# Reading a nanobody interface on acyl carrier protein

## How the starting design sits

The target is acyl carrier protein from Eubacteriales, a small helical protein that carries growing acyl chains between enzymes. Everything below, structures and outcomes alike, comes from a structure prediction model; nothing here was measured in an assay.

Target sequence: MTFEKVAQILADYKDMDASEIKLESTFADLGLDSLDTVEIIMNLEDEFGISIEMSEDLKTVADVVALIDEAK

The binder is a nanobody, numbered sequentially along the chain shown.

Starting binder sequence: QVQLQESGGGLVQPGGSLRLSCAASGSDFIMDVMGWYRQDPGKGRELVALINVRGKRLYAGSVKGRFTISRDNAKNTVYLEMSSLKPEDTAVYYCNALRRTYYGDEEEFWGQGTQVTVSS

Predicted complex (target, then binder):
């Protein structure tokens, strides 16, 4: 499941419990800055074997899940 | 003070190649992420490519397969090999670098830009 994989990657990056991550969580809520976001996007591309376009419109976990599902 | 210095821009015909370089000076530390953005007049800046210290790369879809980003950590330098250039690649290319400070803060640096023009 896309959300569960994304949540686990985020949880591993921030050393937190995946159950604390929700679709509506923003990257700011999770304490992620620009550098964190770049690293996470690179990890997600590797995990899903896709290309992800970074933009200022990517603010929530749901936004990222949607991009991944669209790229499949 | 950190300064990013781009070089390698210029005028090239469609289908041609260019190699951009960007060296970070004024610092003993290695940048965590380096890369390139480009900008047309009157438009926002768009990502071209990024590379982290371990060599993982991220490309815009419009350049994937035609551009290659690489870095030399010892020289704190990032390169962009551009091939199969198209008129739509015409833009000012800006070097970008990000680092995590010892205290956990993010620092971001930009170069002054180098013009790439693809025209017959």
């Amino acid at each position: 499941m896309t959300f569960e994989k994304v949540a686990q990657i985020l949880a591993d990056y921030k050393d937190m419990d995946a159950s604390e991550i929700k679709l509506e969580s923003t990257f700011a809520d999770l304490g992620l800055d620009s550098l964190d976001t770049v690293e996470i996007i690179m990890n997600l591309e590797d995990e899903f074997g896709i290309s992800i376009e970074m933009s200022e419109d990517l603010k929530t976990v749901a936004d990222v899940v949607a991009l991944i599902d669209e790229a499949k | 003070q950190v300064q990013l210095q781009e070089s390698g821009g210029g005028l090239v015909q469609p289908g041609g190649s260019l190699r951009l370089s960007c060296a970070a000076s004024g610092s003993d530390f290695i940048m965590d992420v380096m890369g390139w953005y480009r900008q047309d007049p009157g438009k926002g800046r768009e990502l071209v490519a990024l590379i982290n210290v371990r060599g993982k790369r991220l490309y815009a879809g419009s350049v994937k397969g035609r551009f290659t980003i690489s870095r030399d950590n010892a020289k704190n330098t990032v390169y962009l090999e551009m091939s199969s250039l198209k008129p739509e690649d015409t833009a000012v290319y800006y070097c970008n670098a990000l680092r995590r400070t010892y205290y956990g803060d993010e620092e971001e640096f930009w170069g002054q830009g180098t013009q790439v023009t693809v025209s017959s």

The nanobody sits on a helical stretch of the target running from S34 to D46, and reaches a nearby loop, S51 to M54. This surface mixes greasy residues (L35, V38, I41, M42) with acidic ones (D33, D36, E39, E45, D46).

The binder answers with both kinds of chemistry. From CDR1, D32 touches the target's L35 and V33 rests on V38. From CDR2, L50 also meets V38, L58 covers I41 and M42, N52 hydrogen-bonds to E39, and R54 and K56 form salt bridges with E39 and D46. From CDR3, L98 lies against L35, and R100 pairs with D33 and D36. E106 is the odd one: it hydrogen-bonds to the backbone of S34 and L35, yet its negative charge lies close to that of D33.

## First looks at all three loops

The first variant combines V33K, R54N and E106Y. In the starting design, V33 packs against the target's V38, R54 forms a salt bridge with E39, and E106 holds the backbone of S34 and L35 while crowding D33. Introduced into this binder, the trio is predicted to be a large setback for binding. The model no longer settles on a confident placement, so there are no new contacts to read. Putting a charged lysine where a greasy valine met V38 may contribute, but the three mutations cannot be separated. The starting design remains the best design so far.

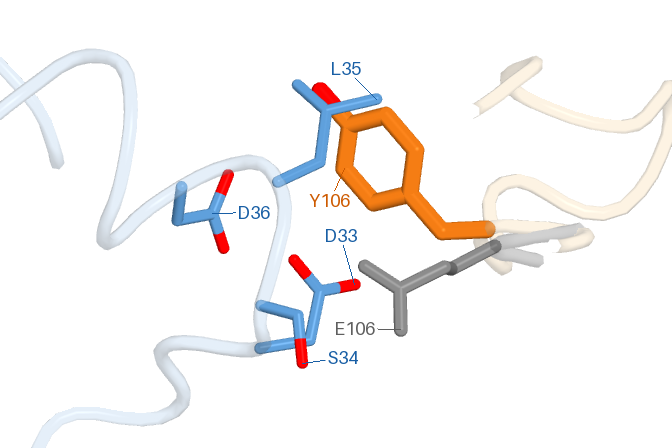
Close-up of E106Y laid onto the earlier design's pose, with the old side chain in gray, the new one in orange and the target's D33, S34, L35 and D36 in blue. These views use one predicted model apiece and draw its polar contacts as dashes; the text goes by what most predictions agree on, which may be fewer bonds.

The next variant makes one mutation, L to I at position 58, where the leucine covers the target's I41 and M42. Adding L58I to the binder should make binding no different. The isoleucine keeps both contacts and also reaches M54. The two side chains are equally greasy and nearly equal in size, which probably explains the small effect. The mutation is not carried forward.

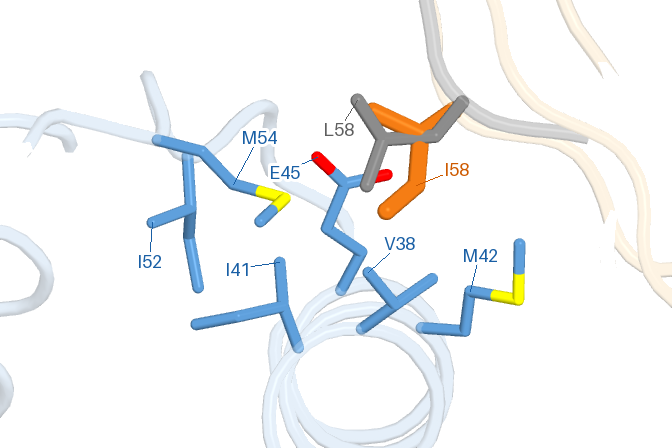
Close-up of L58I, with the target's V38, I41, M42, E45, I52 and M54.

M31F and R57K come together next. M31 has no lasting contact with the target, and R57 only grazes E45. The M31F, R57K variant's predicted engagement with the target likely remains steady. F31 still finds nothing to hold, while K57 brushes M42 and E45. Both positions lie at the margin of the interface, and R57K preserves the positive charge, so little seems to be at stake. The starting design stays in place.

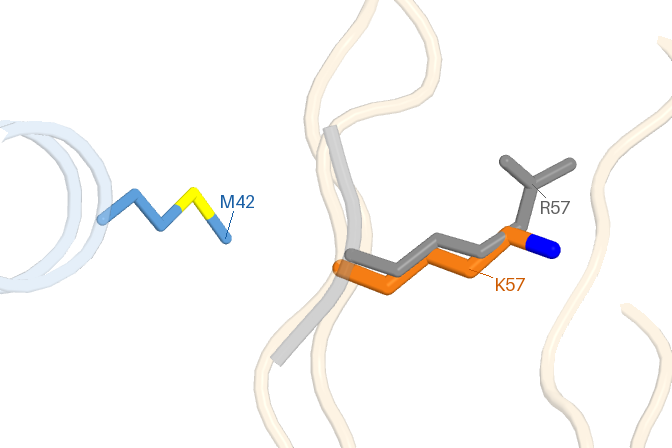
Close-up of R57K, with the target's M42.

Another triple variant brings N52H, L58I and E106S. N52 hydrogen-bonds to the target's E39 and touches M42, L58 covers I41 and M42, and E106 has the mixed role described above. Introduced into this binder, the set is predicted to be a neutral change for binding, although the pose shifts. H52 keeps the hydrogen bond to E39, I58 moves to V38 and M54, and S106 hydrogen-bonds to D33. The salt bridges of R54 and K56 disappear, while K56 gains the backbone of I52. Gains and losses may roughly cancel. The best design so far is unchanged.

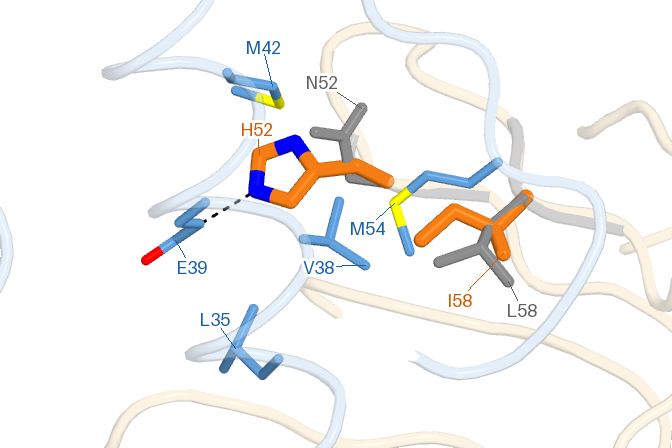
Close-up of N52H and L58I, with the old binder laid onto the new pose and the target's L35, V38, E39, M42 and M54.

## Position 52 and its neighbors

V33W and E106Q are tried as a pair. V33 lies against the target's V38; E106 hydrogen-bonds to the backbone of S34 and L35. Adding both to the binder should make binding much weaker, by prediction. Confidence in the pose is lost. Tryptophan is far bulkier than valine and may not fit against V38, but the pair leaves E106Q's share unknown. Neither mutation is kept.

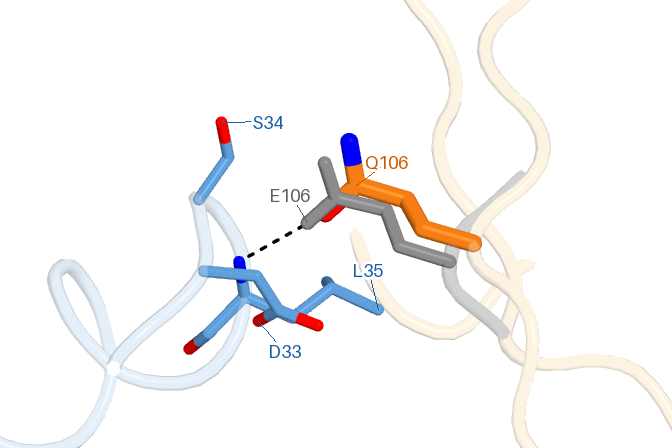
Close-up of E106Q, with the target's D33, S34 and L35.

The following variant pairs V33T with N52Y, again touching the V38 contact and the hydrogen bond to the target's E39. The V33T, N52Y variant's predicted engagement with the target likely fades, and by a wide margin. No trustworthy pose emerges. Threonine is more polar than valine and tyrosine much larger than asparagine; either could be responsible. The starting design is still the one to beat.

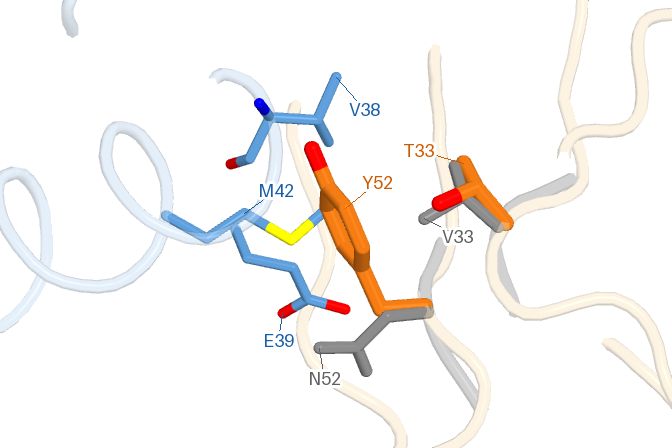
Close-up of N52Y and V33T laid onto the earlier design's pose, with the target's V38, E39 and M42.

Position 52 is then changed alone, N to I. The asparagine's hydrogen bond to the target's E39 and its contact with M42 are what is exposed to the change. Introduced into this binder, N52I is predicted to be a large setback for binding, and the model cannot place the binder confidently. Isoleucine's side chain cannot hydrogen-bond, so the likely reason is that E39 loses its polar partner. N52 stays.

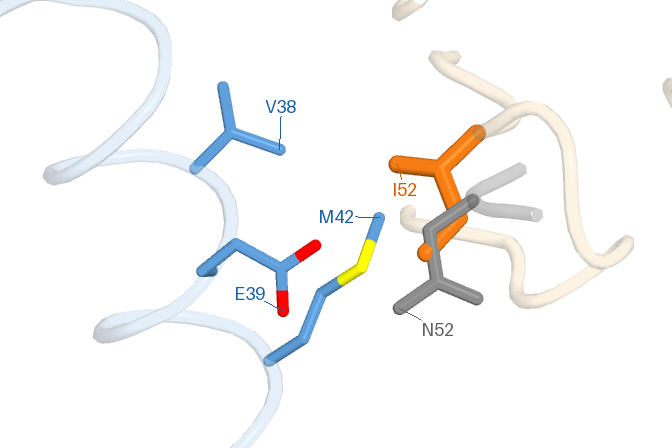
Close-up of N52I, with the target's V38, E39 and M42.

Next comes R to G at position 54, which removes the side chain that forms a salt bridge with the target's E39. Adding R54G to the binder should make binding tighter, according to the model. G54 touches nothing lastingly, while K56 gains a hydrogen bond to N43. The listed contacts do not fully explain why losing a salt bridge helps; the new K56 bond may be part of it. R54G is carried forward into the best design so far.

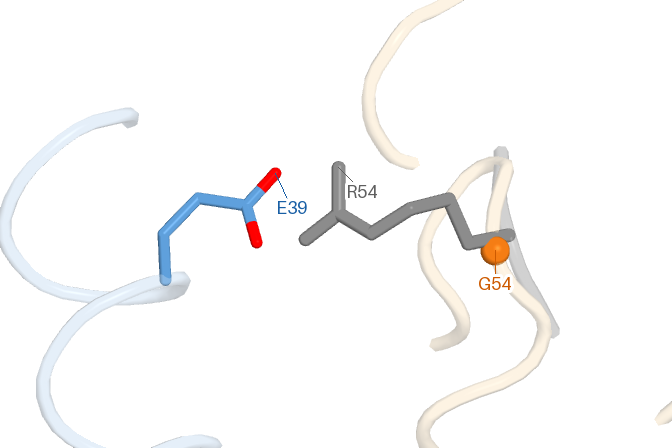
Close-up of R54G, with the target's E39.

From this new base, L50S, N52A and L58M are combined. L50 packs on the target's V38, N52 bonds to E39 and touches M42, and L58 now spans I41, M42, E45 and M54. The triple variant's predicted engagement with the target likely fades greatly, with no dependable pose. Serine and alanine are smaller, and alanine cannot replace asparagine's hydrogen bond, but the blame cannot be divided. The R54G design stands.

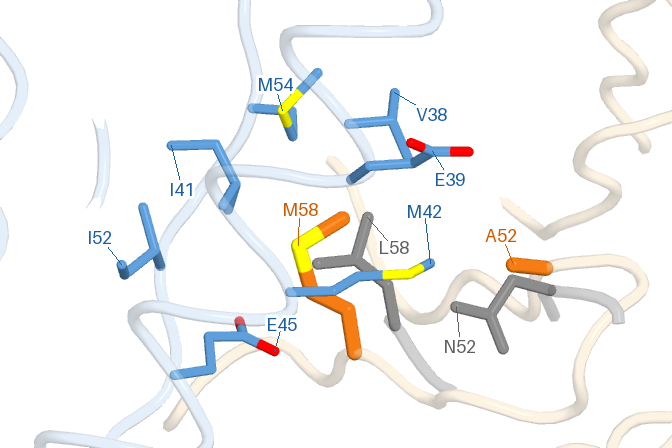
Close-up of L58M and N52A, with the target's V38, E39, I41, M42, E45, I52 and M54.

## Where CDR2 and CDR3 meet the helix

L50Y, G54D and L98M arrive together. L50 rests on the target's V38, G54 is free of contacts, and L98 lies against L35. Introduced into this binder, the set is predicted to be an improvement for binding. Y50 still meets V38, D54 remains without a steady contact, and M98 touches S34 as well as L35. V33 also reaches E39. Methionine's long, flexible side chain may help at 98, though no single mutation can claim the gain. All three are carried forward.

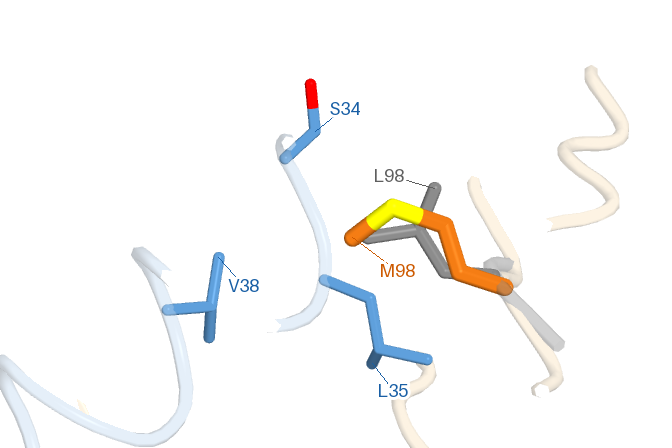
Close-up of L98M, with the target's S34, L35 and V38.

R57K returns, now with E106A. R57 grazes the target's M42 and E45; E106 sits near D33, S34 and L35 and hydrogen-bonds to the backbone of L35. Adding the pair to the binder should make binding no different, by prediction. K57 behaves as R57 did, and A106 keeps only L35. Alanine gives up a hydrogen bond but also removes the clash of like charges, and these may offset each other. The best design so far does not change.

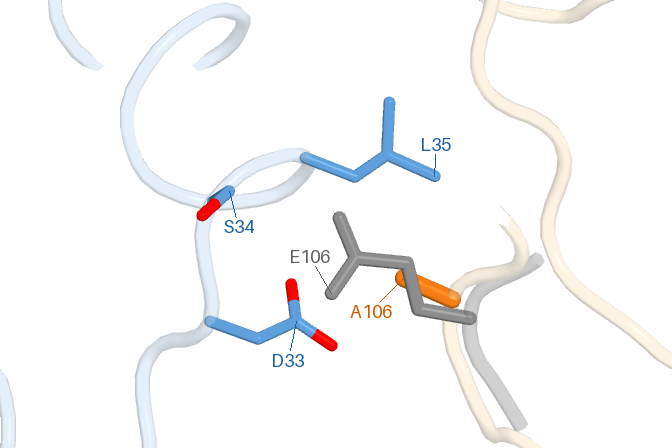
Close-up of E106A, with the target's D33, S34 and L35.

Y to F at position 50 asks about one hydroxyl group, since both rings can lie against the target's V38. The Y50F variant's predicted engagement with the target likely fades. F50 keeps the V38 contact, and E106 even gains a hydrogen bond to the backbone of S34. The missing hydroxyl is the only chemical difference, so it presumably matters, but the contacts do not show how. Y50 is retained.

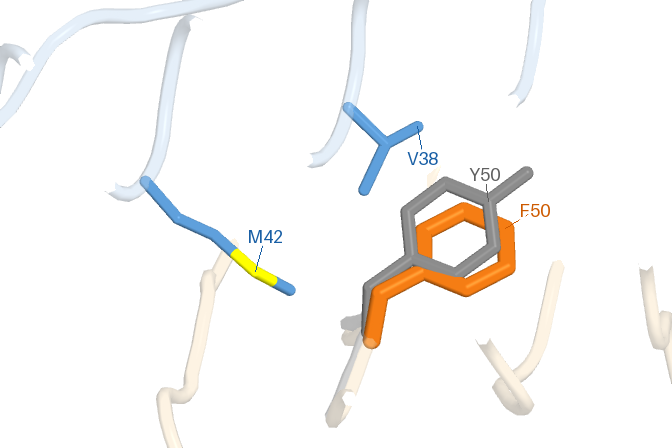
Close-up of Y50F, with the target's V38 and M42.

V33W, N52K and E106D are introduced together. V33 now touches the target's L35, V38 and E39; N52 bonds to E39; E106 bonds to the backbone of L35. Introduced into this binder, they are predicted to be a large setback for binding, and the pose is no longer reliable. Tryptophan's bulk is again a plausible problem, while the parts played by K52 and D106 stay unresolved. None is kept.

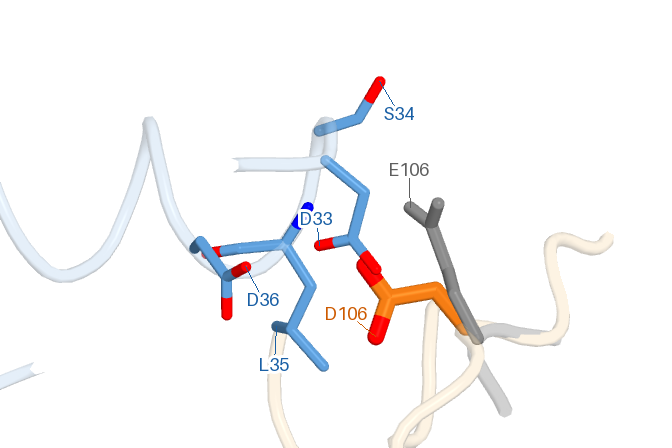
Close-up of E106D laid onto the earlier design's pose, with the target's D33, S34, L35 and D36.

## From the rim to the center

D32Y is paired with R57P. D32 touches the target's L35, and R57 brushes M42 and E45. Adding both to the binder should make binding much weaker, the model suggests. Y32 loses L35, while P57 keeps its light touch. Elsewhere, V33 lets go of V38 and E39, and N52 loses its bond to E39. New polar contacts, including a K56 salt bridge with E45, do not appear to compensate for that central loss. Which mutation starts it is unclear, and the best design so far holds.

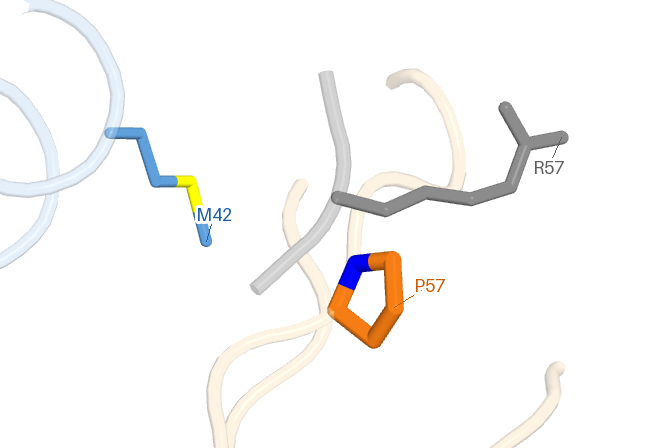
Close-up of R57P, with the target's M42.

N to W at position 52 is tried alone, against the same hydrogen bond to the target's E39 and the packing on E39 and M42. The N52W variant's predicted engagement with the target likely fades sharply. W52 packs on V38 and M42 but has no bond to E39. D32 and V33 lose contacts too, while framework R45 picks up E56. The large ring probably displaces its neighbors as well as giving up the polar contact. N52 is kept.

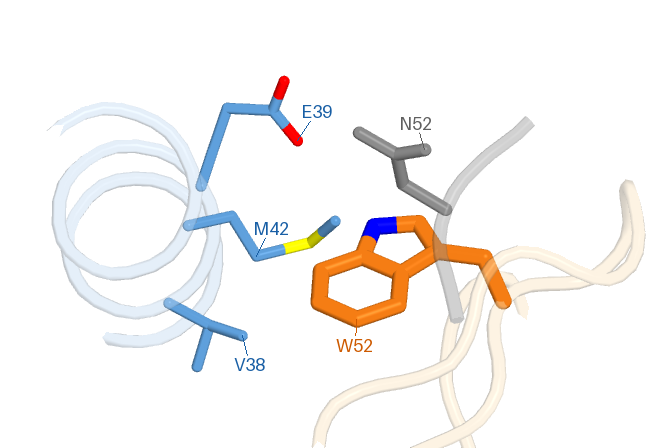
Close-up of N52W, with the target's V38, E39 and M42.

Y50P, L58I and R100N form the next variant. Y50 packs on the target's V38, L58 covers I41, M42, E45 and M54, and R100 forms salt bridges with D33 and D36. Introduced into this binder, the three are predicted to be a large setback for binding, with no confident placement left. Asparagine is neutral and cannot form those salt bridges, a likely cost, but Y50P may weigh as much. The previous best carries on.

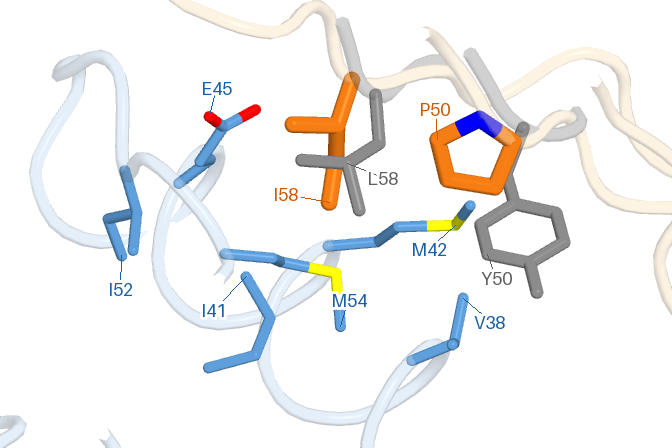
Close-up of L58I and Y50P, with the target's V38, I41, M42, E45, I52 and M54.

## CDR1 and CDR2 side by side

V33M and L58Y are made together. V33 touches the target's L35, V38 and E39; L58 spans I41, M42, E45 and M54. Adding the pair to the binder should make binding tighter, by prediction. M33 trades L35 for M42, and Y58 keeps all of the leucine's contacts while hydrogen-bonding to the backbone of I52 and M54. Tyrosine offers both a greasy ring and a polar hydroxyl, which suits this mixed spot, though the credit is shared with M33. Both are carried forward.

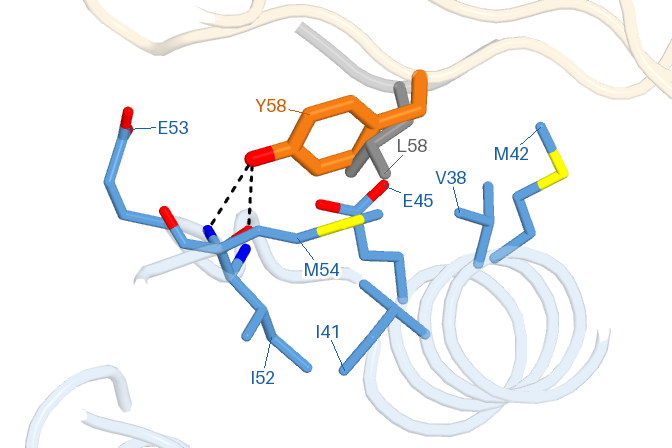
Close-up of L58Y, with the target's V38, I41, M42, E45, I52, E53 and M54.

M to I at position 33 then tests the new methionine, which packs on the target's V38, E39 and M42. The M33I variant's predicted engagement with the target likely fades. I33 returns to L35, V38 and E39 and misses M42. The shorter, branched side chain probably reaches less far. M33 stays.

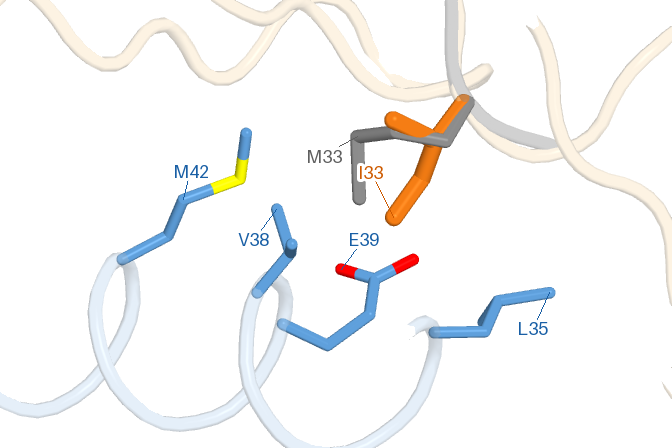
Close-up of M33I, with the target's L35, V38, E39 and M42.

## The best design overall

The best design is the one carrying V33M, L50Y, R54D, L58Y and L98M. It is predicted to bind far better than the starting design, with a confidently modelled interface.

Final binder sequence: QVQLQESGGGLVQPGGSLRLSCAASGSDFIMDMMGWYRQDPGKGRELVAYINVDGKRYYAGSVKGRFTISRDNAKNTVYLEMSSLKPEDTAVYYCNAMRRTYYGDEEEFWGQGTQVTVSS

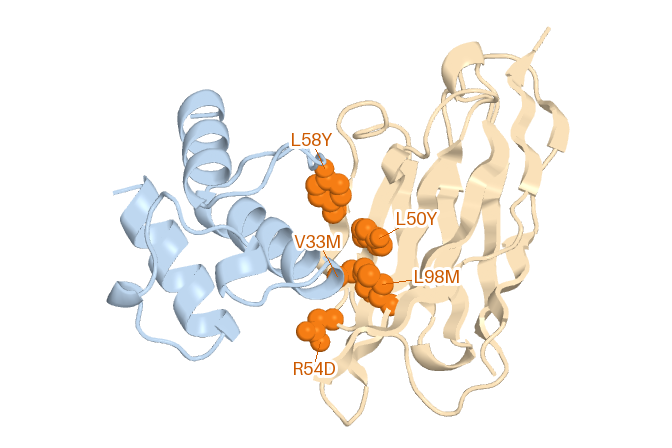
The whole final complex, with the target in pale blue, the binder in pale orange and the side chains that differ from the start as orange spheres.

## What this target wants from a binder

The predictions favor a greasy center with polar contacts around it. At position 33, facing the target's V38, they favor a flexible, greasy methionine. Isoleucine is worse there, and the variants with lysine, threonine or tryptophan all fail, though always alongside other mutations.

Position 52 needs a side chain that can hydrogen-bond to E39 without crowding. Asparagine does this, and histidine is tolerated in a mixed variant. Isoleucine and tryptophan, each tried alone, are strongly disfavored.

At 50, tyrosine beats phenylalanine, so the hydroxyl is worth keeping even though its role is unseen. At 58, a broad greasy side chain is needed over I41, M42 and M54; leucine and isoleucine look equivalent, and tyrosine adds polar bonds to the loop, with its gain shared with M33. At 98, methionine against S34 and L35 looks promising but was never isolated.

Positive charge suits the acidic patches: K56 near D46 and R100 near D33 and D36. K56 was never changed, and R100 only in company, so both are sensible to keep rather than proven essential. More charge is not always better, since removing R54 beside E39 is predicted to help.

E106 seems replaceable, as variants with serine or alanine hold steady, while position 57 tolerates lysine. Above all, the predictions advise against giving up the N52 bond to E39 or forcing bulk into the center.